Biochemist: What is the target, and where does the binder sit on it?

Structural biologist: It is a pyridoxamine 5'-phosphate oxidase family protein from Streptomyces canus. The binder, a nanobody, lies against a helix and the loops on either side. Both the structures and the effects of changes come from computation, not from experiment.

Biochemist: Here are the sequences, numbered straight along each chain without an antibody scheme.

Target: MSRATVQLPAATRAFLARPHTAAFTTLRPDGTPHVTPVRFTFDAATGLVRVTTRAGTRKARNVLAGGPAARTALCQADGFRWVTLEGRAAVTDDPVRLAEAVRRYTDRYRAQPPAPLDLVVIEIAVDRVLSLNLR

Starting nanobody: EVQLQESGGGLVQAGGSLRLSCAASGSLRNFLIMGWYRQAPGKQREVVAVINDGGRISYVDSVKGRFTISRDNAKNTVYLQMNSLKPEDTAVYYCNVLLRLRTIIEEWGKGTLVTVSS

Structure prediction before any mutation:
């Protein structure tokens, strides 16, 4: 169990609050990177990133294959400003966690997420934050 | 469009039982997740119990073993059996459904008050 309280400066919280996509990096089983843009939410109180997706996608399969040690990175960039959130990830289809992810997505993007038949949530327990130019 | 109506709330002494019902006015064939949330005075709304379209059920830890969610597909109704009630269960209870259309659409009931007295 790892419960990291990630304290973010006000400028970092403000940047992350703006609805934006981010580059999401996972590792394939052979160690090569997979990077795609995703919509995401970040809960500063728990340090949790949520990405809704389909279970069959490469990003979801990469997280599952990595097991408890699956490390991921998610970078929101806007011009020269960026924040990278790093942490361990897991995939869940638990109905409570799925409903929360959908609700948070809707709040951030003011749009409902797509509803595929195999909807899952990638949850990332953030333990490192990198940033530049947020002022 | 689905409308949800809760019933079965009321005043009960600690240790007692209540059964909440949530009747849907429209089709639930496309539901993804449905269930019960509650909001106590001055607190944020929290999940109580949910069931997905595959029958997987989840409860918040504080109600496990005391509350049971169930559904009756023929009656378009979801239930919450609430046993061994405690004063901390006092809240407005809301029915909720997420429907799978092109996107996920969320609907809420108006709520039913449950008061548990010591």
């Amino acid at each position: 169990m790892s419960r990291a309280t990630v304290q973010l400066p006000a400028a970092t919280r403000a940047f992350l609050a703006r609805p934006h996509t981010a580059a999401f990096t996972t590792l394939r089983p052979d160690g090569t990177p997979h990077v795609t843009p995703v919509r995401f939410t970040f809960d500063a109180a728990t340090g949790l990133v949520r990405v809704t997706t389909r279970a069959g996608t490469r990003k979801a399969r990469n997280v599952l294959a990595g097991g408890p040690a699956a490390r991921t990175a998610l970078c929101q960039a806007d011009g020269f400003r960026w924040v990278t959130l790093e942490g361990r990830a897991a995939v869940t289809d638990d109905p409570v966690r799925l409903a929360e992810a959908v609700r948070r997505y809707t709040d951030r993007y003011r749009a409902q997420p797509p509803a595929p038949l195999d909807l899952v949530v990638i949850e990332i327990a953030v333990d490192r934050v990198l940033s530049l130019n947020l002022r | 469009e689905v409308q949800l109506q809760e019933s079965g709330g009321g005043l009960v002494q600690a240790g007692g039982s209540l059964r909440l019902s949530c009747a849907a006015s429209g089709s639930l064939r496309n539901f993804l997740i449905m269930g019960w949330y509650r909001q106590a005075p001055g607190k944020q709304r929290e999940v109580v119990a949910v069931i997905n379209d595959g029958g997987r059920i989840s409860y918040v830890d504080s109600v496990k073993g005391r509350f049971t969610i169930s559904r009756d597909n023929a009656k378009n109704t979801v239930y919450l059996q609430m046993n061994s009630l405690k004063p901390e269960d006092t809240a407005v209870y809301y029915c909720n459904v997420l429907l799978r259309l092109r996107t996920i659409i969320e609907e809420w009931g108006k709520g039913t008050l449950v008061t548990v007295s010591s």

Each design builds on the best so far, the parent sequence. What does I104R in CDR3 do?

Structural biologist: It is computed to be strongly favorable and is carried forward. Ile104 lay against the target's Val102 and Ala115, with a backbone hydrogen bond to Pro113, whereas arginine only grazes Arg110 and Gln112. The whole pose shifts: the nanobody's Leu32 reaches target Leu119, and its Arg45 replaces Tyr37 in hydrogen bonding to target Arg103. The gain may come from that repositioning, since the arginine itself touches so little.

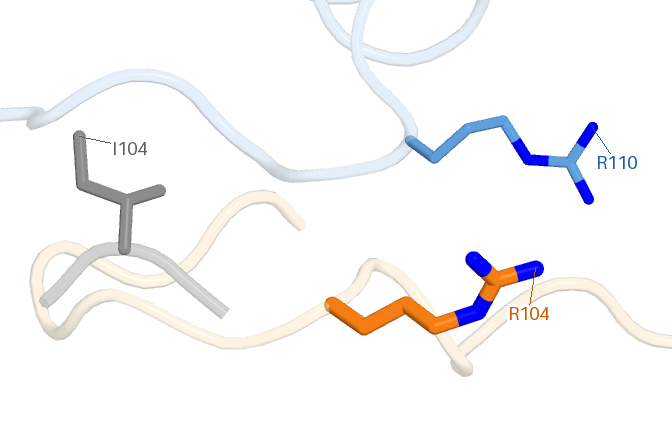
I104R near target Arg110, with the old binder laid onto the new pose, the old side chain gray, the new one orange and the target blue. Throughout, dashed lines are the polar contacts of just the one model drawn; the description keeps to bonds found in a majority of the models.

Biochemist: What about V50I and Y59L in CDR2, with L98Y in CDR3?

Structural biologist: That design scores far below the parent sequence, with no reliable placement on the target. Val50 sat against the target's Pro95 and Val96, Tyr59 skimmed Val96, and the nanobody's Leu98 met Val102 and Gln112. Larger side chains at 50 and 98 may crowd the helix, but I can't separate the changes.

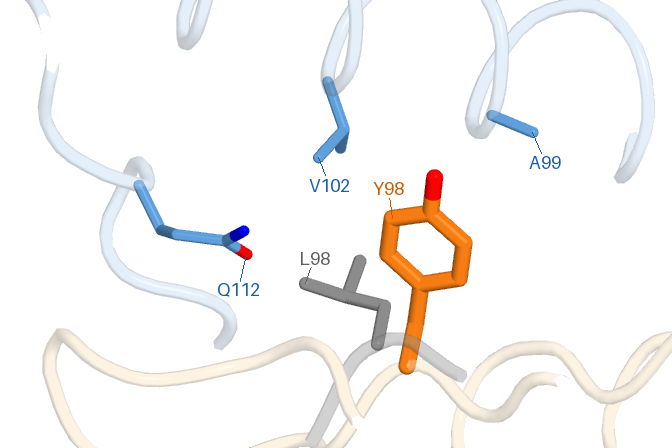
L98Y beside target Ala99, Val102 and Gln112.

Biochemist: And N52V and Y59V in CDR2, with R100S in CDR3?

Structural biologist: They are expected to hurt. Val52 meets the target's Pro95 more fully than asparagine did, and position 59 still only brushes Val96. Ser100 hydrogen bonds to the backbone of target Ala115 but gives up arginine's contact with Leu117. The nanobody's Ser58 also loses its hydrogen bond to Asp94, and Val47 leaves Val96. Those losses may outweigh the gains.

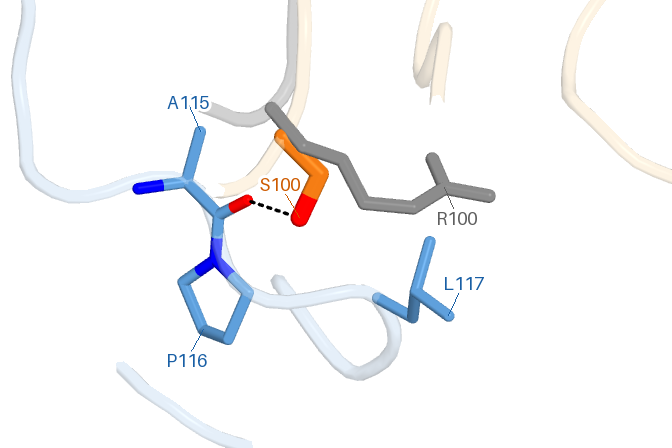
R100S beside target Ala115, Pro116 and Leu117.

Biochemist: Suppose I33E in CDR1 joins R100Y and R102V in CDR3.

Structural biologist: That is expected to be a much weaker binder, and its position is uncertain. Ile33 rested on the target's Leu98 and Ala99, a nonpolar patch where a charge would probably be costly. The nanobody's Arg100 and Arg102, which lay along target Leu117 and Pro114, are replaced too, so the blame may be shared.

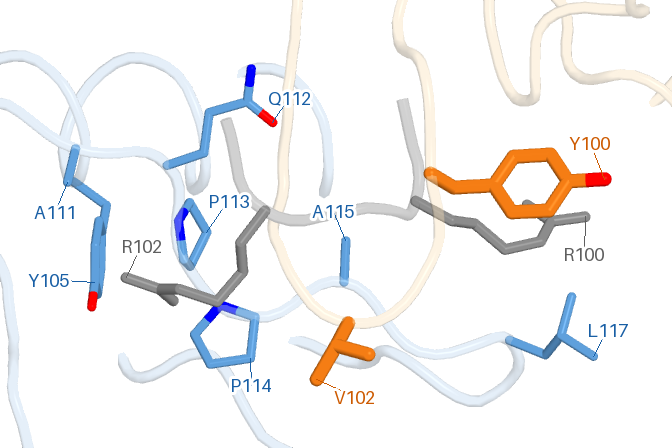
R100Y and R102V laid onto the earlier pose, near target Tyr105, Ala111 through Ala115, and Leu117.

Biochemist: How do L32F in CDR1 and L98Q in CDR3 fare?

Structural biologist: The pair is computed to be very unfavorable and yields no dependable pose. Leu32 touched the target's Ala115 and Leu119, and position 98 touched Val102 and Gln112. Phenylalanine stays hydrophobic, while glutamine brings a polar amide toward Val102, which could be the difficulty.

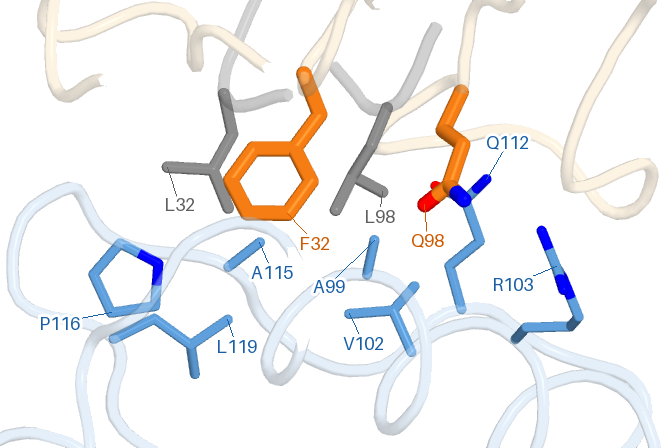
L98Q and L32F with target Ala99, Val102, Arg103, Gln112, Ala115, Pro116 and Leu119.

Biochemist: What happens with L32D, L98I and R104Y?

Structural biologist: They are expected to hurt badly, and no clear complex emerges. Aspartate puts a charge where Leu32 had nonpolar partners on the target, and isoleucine moves the branch point of the side chain facing Val102. Tyrosine replaces an arginine that made little contact. Any of them could contribute.

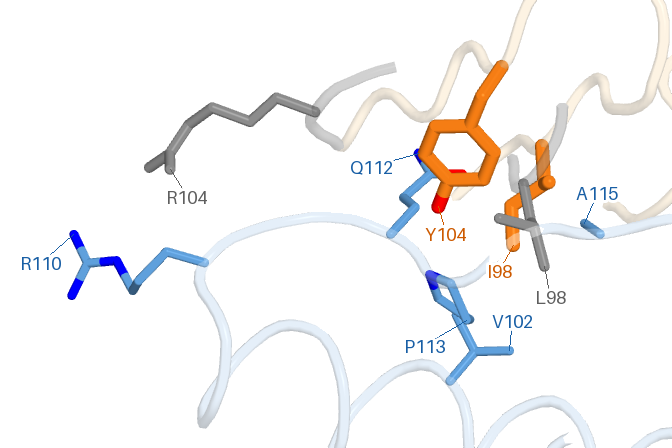
R104Y and L98I laid onto the earlier pose, near target Val102, Arg110, Gln112, Pro113 and Ala115.

Biochemist: Take L32F and I33L in CDR1, with R104I in CDR3.

Structural biologist: This design scores above the parent sequence and replaces it. Phe32 keeps the target's Ala115 and Leu119, while Leu33 adds Pro95 to its contacts with target Leu98 and Ala99. The restored Ile104 only brushes Gln112, and the nanobody's Ser58 gains a hydrogen bond to the backbone of Val96. A closer fit along the helix may explain the gain. Arginine at 104 is dispensable here, and Phe32 is tolerated, which casts more suspicion on the earlier L98Q.

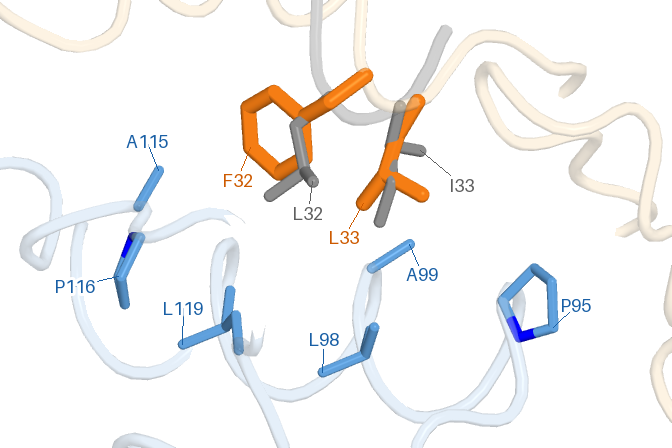
I33L and L32F with target Pro95, Leu98, Ala99, Ala115, Pro116 and Leu119.

Biochemist: What about S58T in CDR2 with R100M in CDR3?

Structural biologist: Together they are computed to be strongly unfavorable, leaving the binding position unresolved. Ser58 hydrogen bonded to the target's Asp94 and the backbone of Val96. Arg100 bonded to the backbone of Ala115 and lay against Leu117. Methionine could mimic that nonpolar contact, but its side chain cannot donate a hydrogen bond.

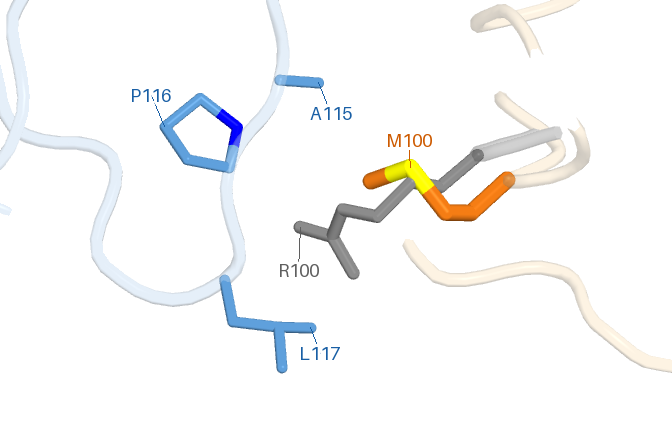
R100M laid onto the earlier pose, beside target Ala115, Pro116 and Leu117.

Biochemist: And S58T alone?

Structural biologist: It too scores far below the parent sequence, without a trustworthy pose. Threonine keeps the hydroxyl, so I infer that its extra methyl either crowds the target's Asp94 and Val96 or turns the hydroxyl away from them. This change could account for the previous result by itself, leaving R100M unjudged.

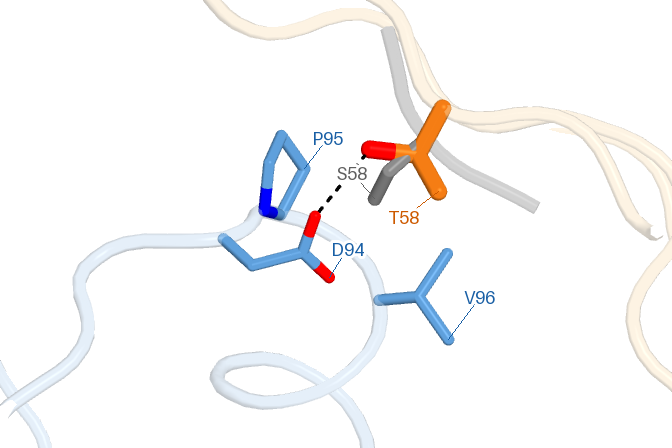
S58T beside target Asp94, Pro95 and Val96.

Biochemist: What do L98M and E106Q in CDR3 do?

Structural biologist: They are expected to help, and both are kept. Met98 retains the target's Val102 and adds Ala99, perhaps because an unbranched chain adapts to the helix. Gln106 hydrogen bonds to target Gln112, which glutamate hardly reached. The nanobody's Ile104 also regains Val102 and its backbone bond to Pro113, though Phe32 and Arg100 lose a contact and a hydrogen bond, respectively, with Ala115. Neither change can take sole credit.

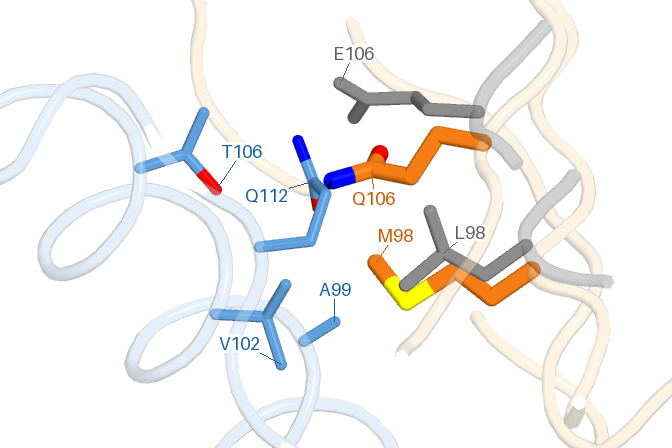
L98M and E106Q with target Ala99, Val102, Thr106 and Gln112.

Biochemist: How about R29A in CDR1 with L101R in CDR3?

Structural biologist: The pair is computed to be about neutral, so the parent sequence stays. Position 29 has no lasting target contact with either residue, and position 101 only skims the target's Ala115 before and after.

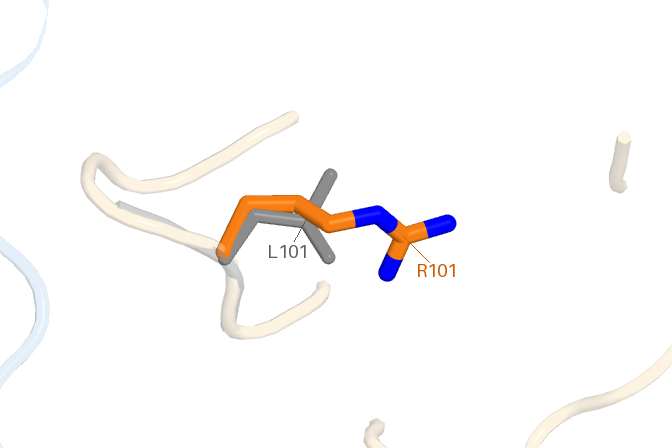
L101R, with no target residue close enough to be drawn.

Biochemist: Consider R56V and S58L in CDR2, with R102I in CDR3.

Structural biologist: That design is expected to be a far weaker binder, with no settled pose. Arg56 formed a salt bridge with the target's Asp93 and lay against Pro95. Valine cannot make that bridge, and leucine removes the hydroxyl at 58. The nanobody's Arg102 only grazed Pro114 and Ala115, so I suspect the CDR2 changes.

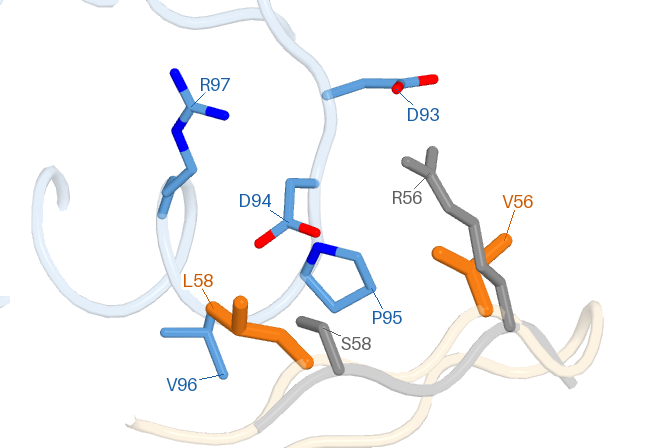
S58L and R56V laid onto the earlier pose, near target Asp93, Asp94, Pro95, Val96 and Arg97.

Biochemist: What if the changes are R56K, S58K and R100L?

Structural biologist: They are expected to hurt severely, and the placement is again doubtful. Lysines might seem to suit the target's Asp93 and Asp94, but a long chain at 58 is unlikely to reproduce serine's close hydrogen bonds. Leucine also shortens the side chain at 100, which reached target Ala115 and Leu117.

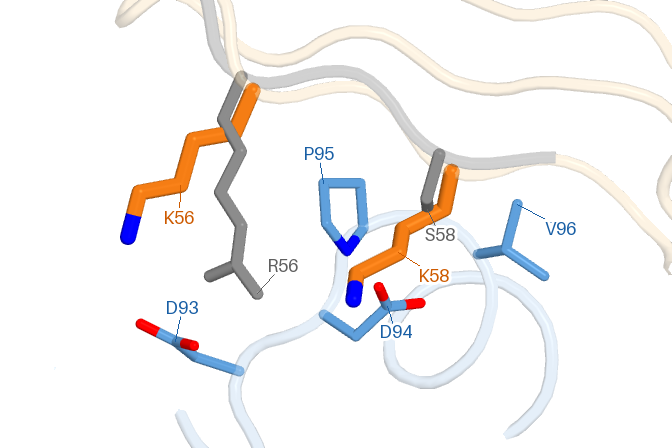
S58K and R56K laid onto the earlier pose, near target Asp93, Asp94, Pro95 and Val96.

Biochemist: And R56Q and S58V, with Q106L?

Structural biologist: The design scores far below the parent sequence and lacks a credible pose. Each change removes a group behind a polar contact: the charge facing the target's Asp93, the hydroxyl facing Asp94 and the amide facing Gln112. Their separate costs are unknown.

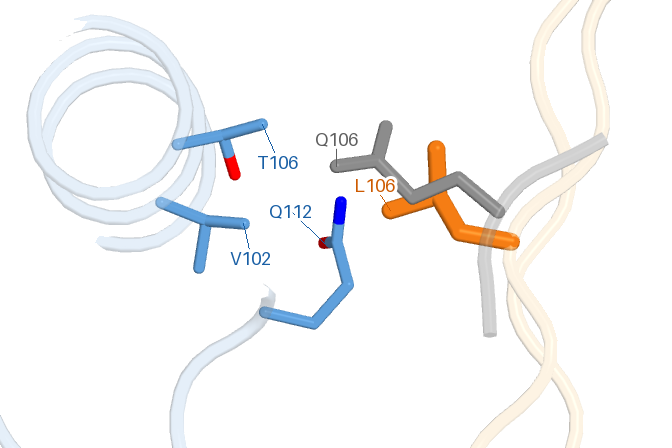
Q106L laid onto the earlier pose, near target Val102, Thr106 and Gln112.

Biochemist: What does L101R do by itself?

Structural biologist: It scores level with the parent sequence and isn't kept. Leucine and arginine both make only glancing contact with the target's Ala115, so the interface seems largely indifferent to this swap.

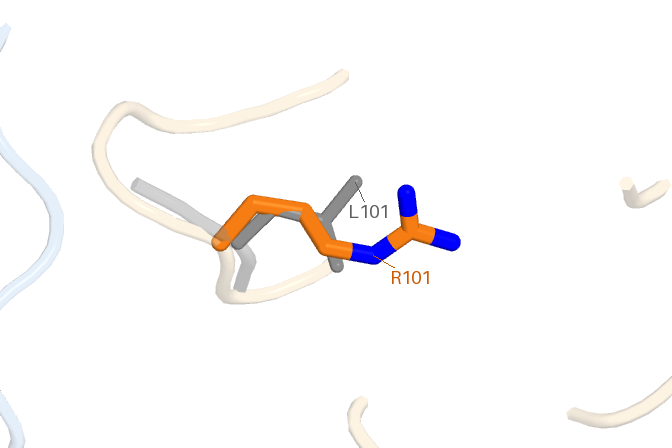
L101R, shown without target residues because none lies close enough.

Biochemist: How about R56F and S58W, with I104L?

Structural biologist: That combination is computed to be highly unfavorable, with no convincing arrangement of the complex. The rings give up the salt bridge to the target's Asp93 and add bulk where even threonine was poorly tolerated. Leucine might also disturb Ile104's fit against target Val102, Pro113 and Ala115, but the other changes mask its effect.

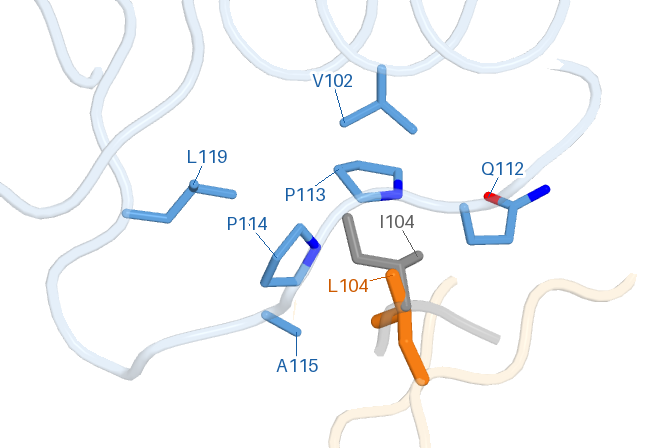
I104L laid onto the earlier pose, among target Val102, Gln112, Pro113, Pro114, Ala115 and Leu119.

Biochemist: What about R29A and F31Y in CDR1, with L101R?

Structural biologist: This is expected to be a stronger binder, and all three are kept. R29A with L101R was neutral on the same parent sequence, so F31Y makes the difference in this combination. Yet neither 29 nor 31 holds a steady target contact, and 101 still only skims Ala115. Elsewhere, the nanobody's Val47 gains target Glu100 and its Thr103 gains Pro114, while Leu33 loses Ala99. The contacts don't explain why tyrosine helps, so its effect may be indirect.

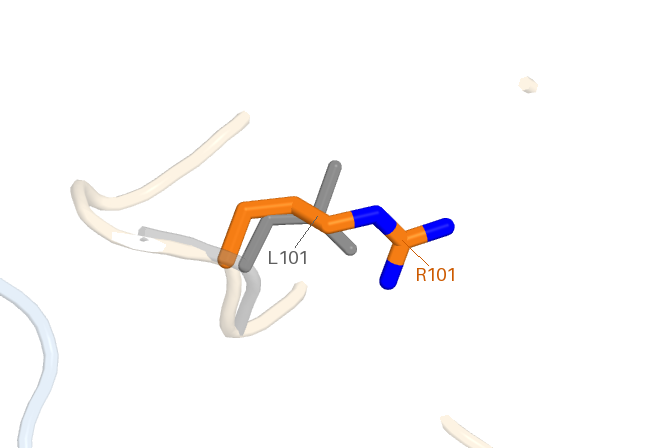
L101R, with no target residue near enough to appear.

Biochemist: Which design is best overall?

Structural biologist: That last one, which scores far above the start and has a confidently predicted interface. It carries R29A, F31Y, L32F, I33L, L98M, L101R and E106Q, with position 104 back to isoleucine.

Final nanobody: EVQLQESGGGLVQAGGSLRLSCAASGSLANYFLMGWYRQAPGKQREVVAVINDGGRISYVDSVKGRFTISRDNAKNTVYLQMNSLKPEDTAVYYCNVMLRRRTIIQEWGKGTLVTVSS

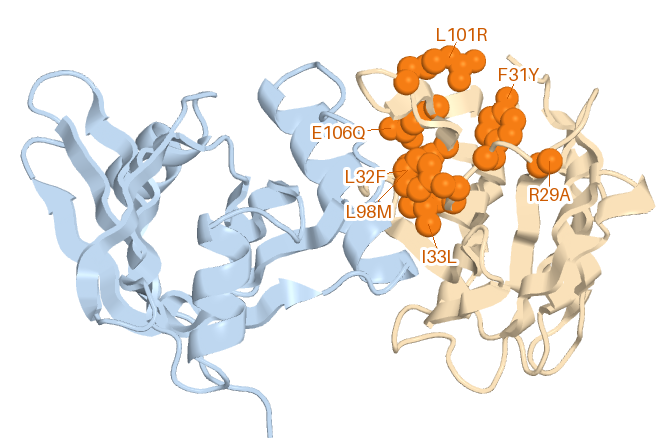
The whole final complex, with the target pale blue, the binder pale orange and the side chains that differ from the start as orange spheres.

Biochemist: So what does this target want from a binder?

Structural biologist: The predictions favor a nonpolar surface along its helix, with polar contacts at both ends. The nanobody's Leu33, Val47, Val50 and Met98 cover the target's Pro95, Val96, Leu98, Ala99 and Val102. At one end, the small Ser58 bonds to target Asp94 and the Val96 backbone, while the positive Arg56 pairs with Asp93. At the other, the nanobody's hydrophobic Ile104 fits against Val102 and bonds through its backbone to Pro113, the amide of Gln106 meets Gln112, and the long Arg100 lies along Ala115 and Leu117. Away from direct contact, tyrosine is favored at 31.

The clearest thing to avoid is enlarging Ser58, where a single added methyl is computed to be very costly. Replacing the nanobody's Arg56 or Arg100, putting acids at 32 or 33, and using tyrosine, glutamine or isoleucine at 98 also look unfavorable, though that evidence comes only from combined changes.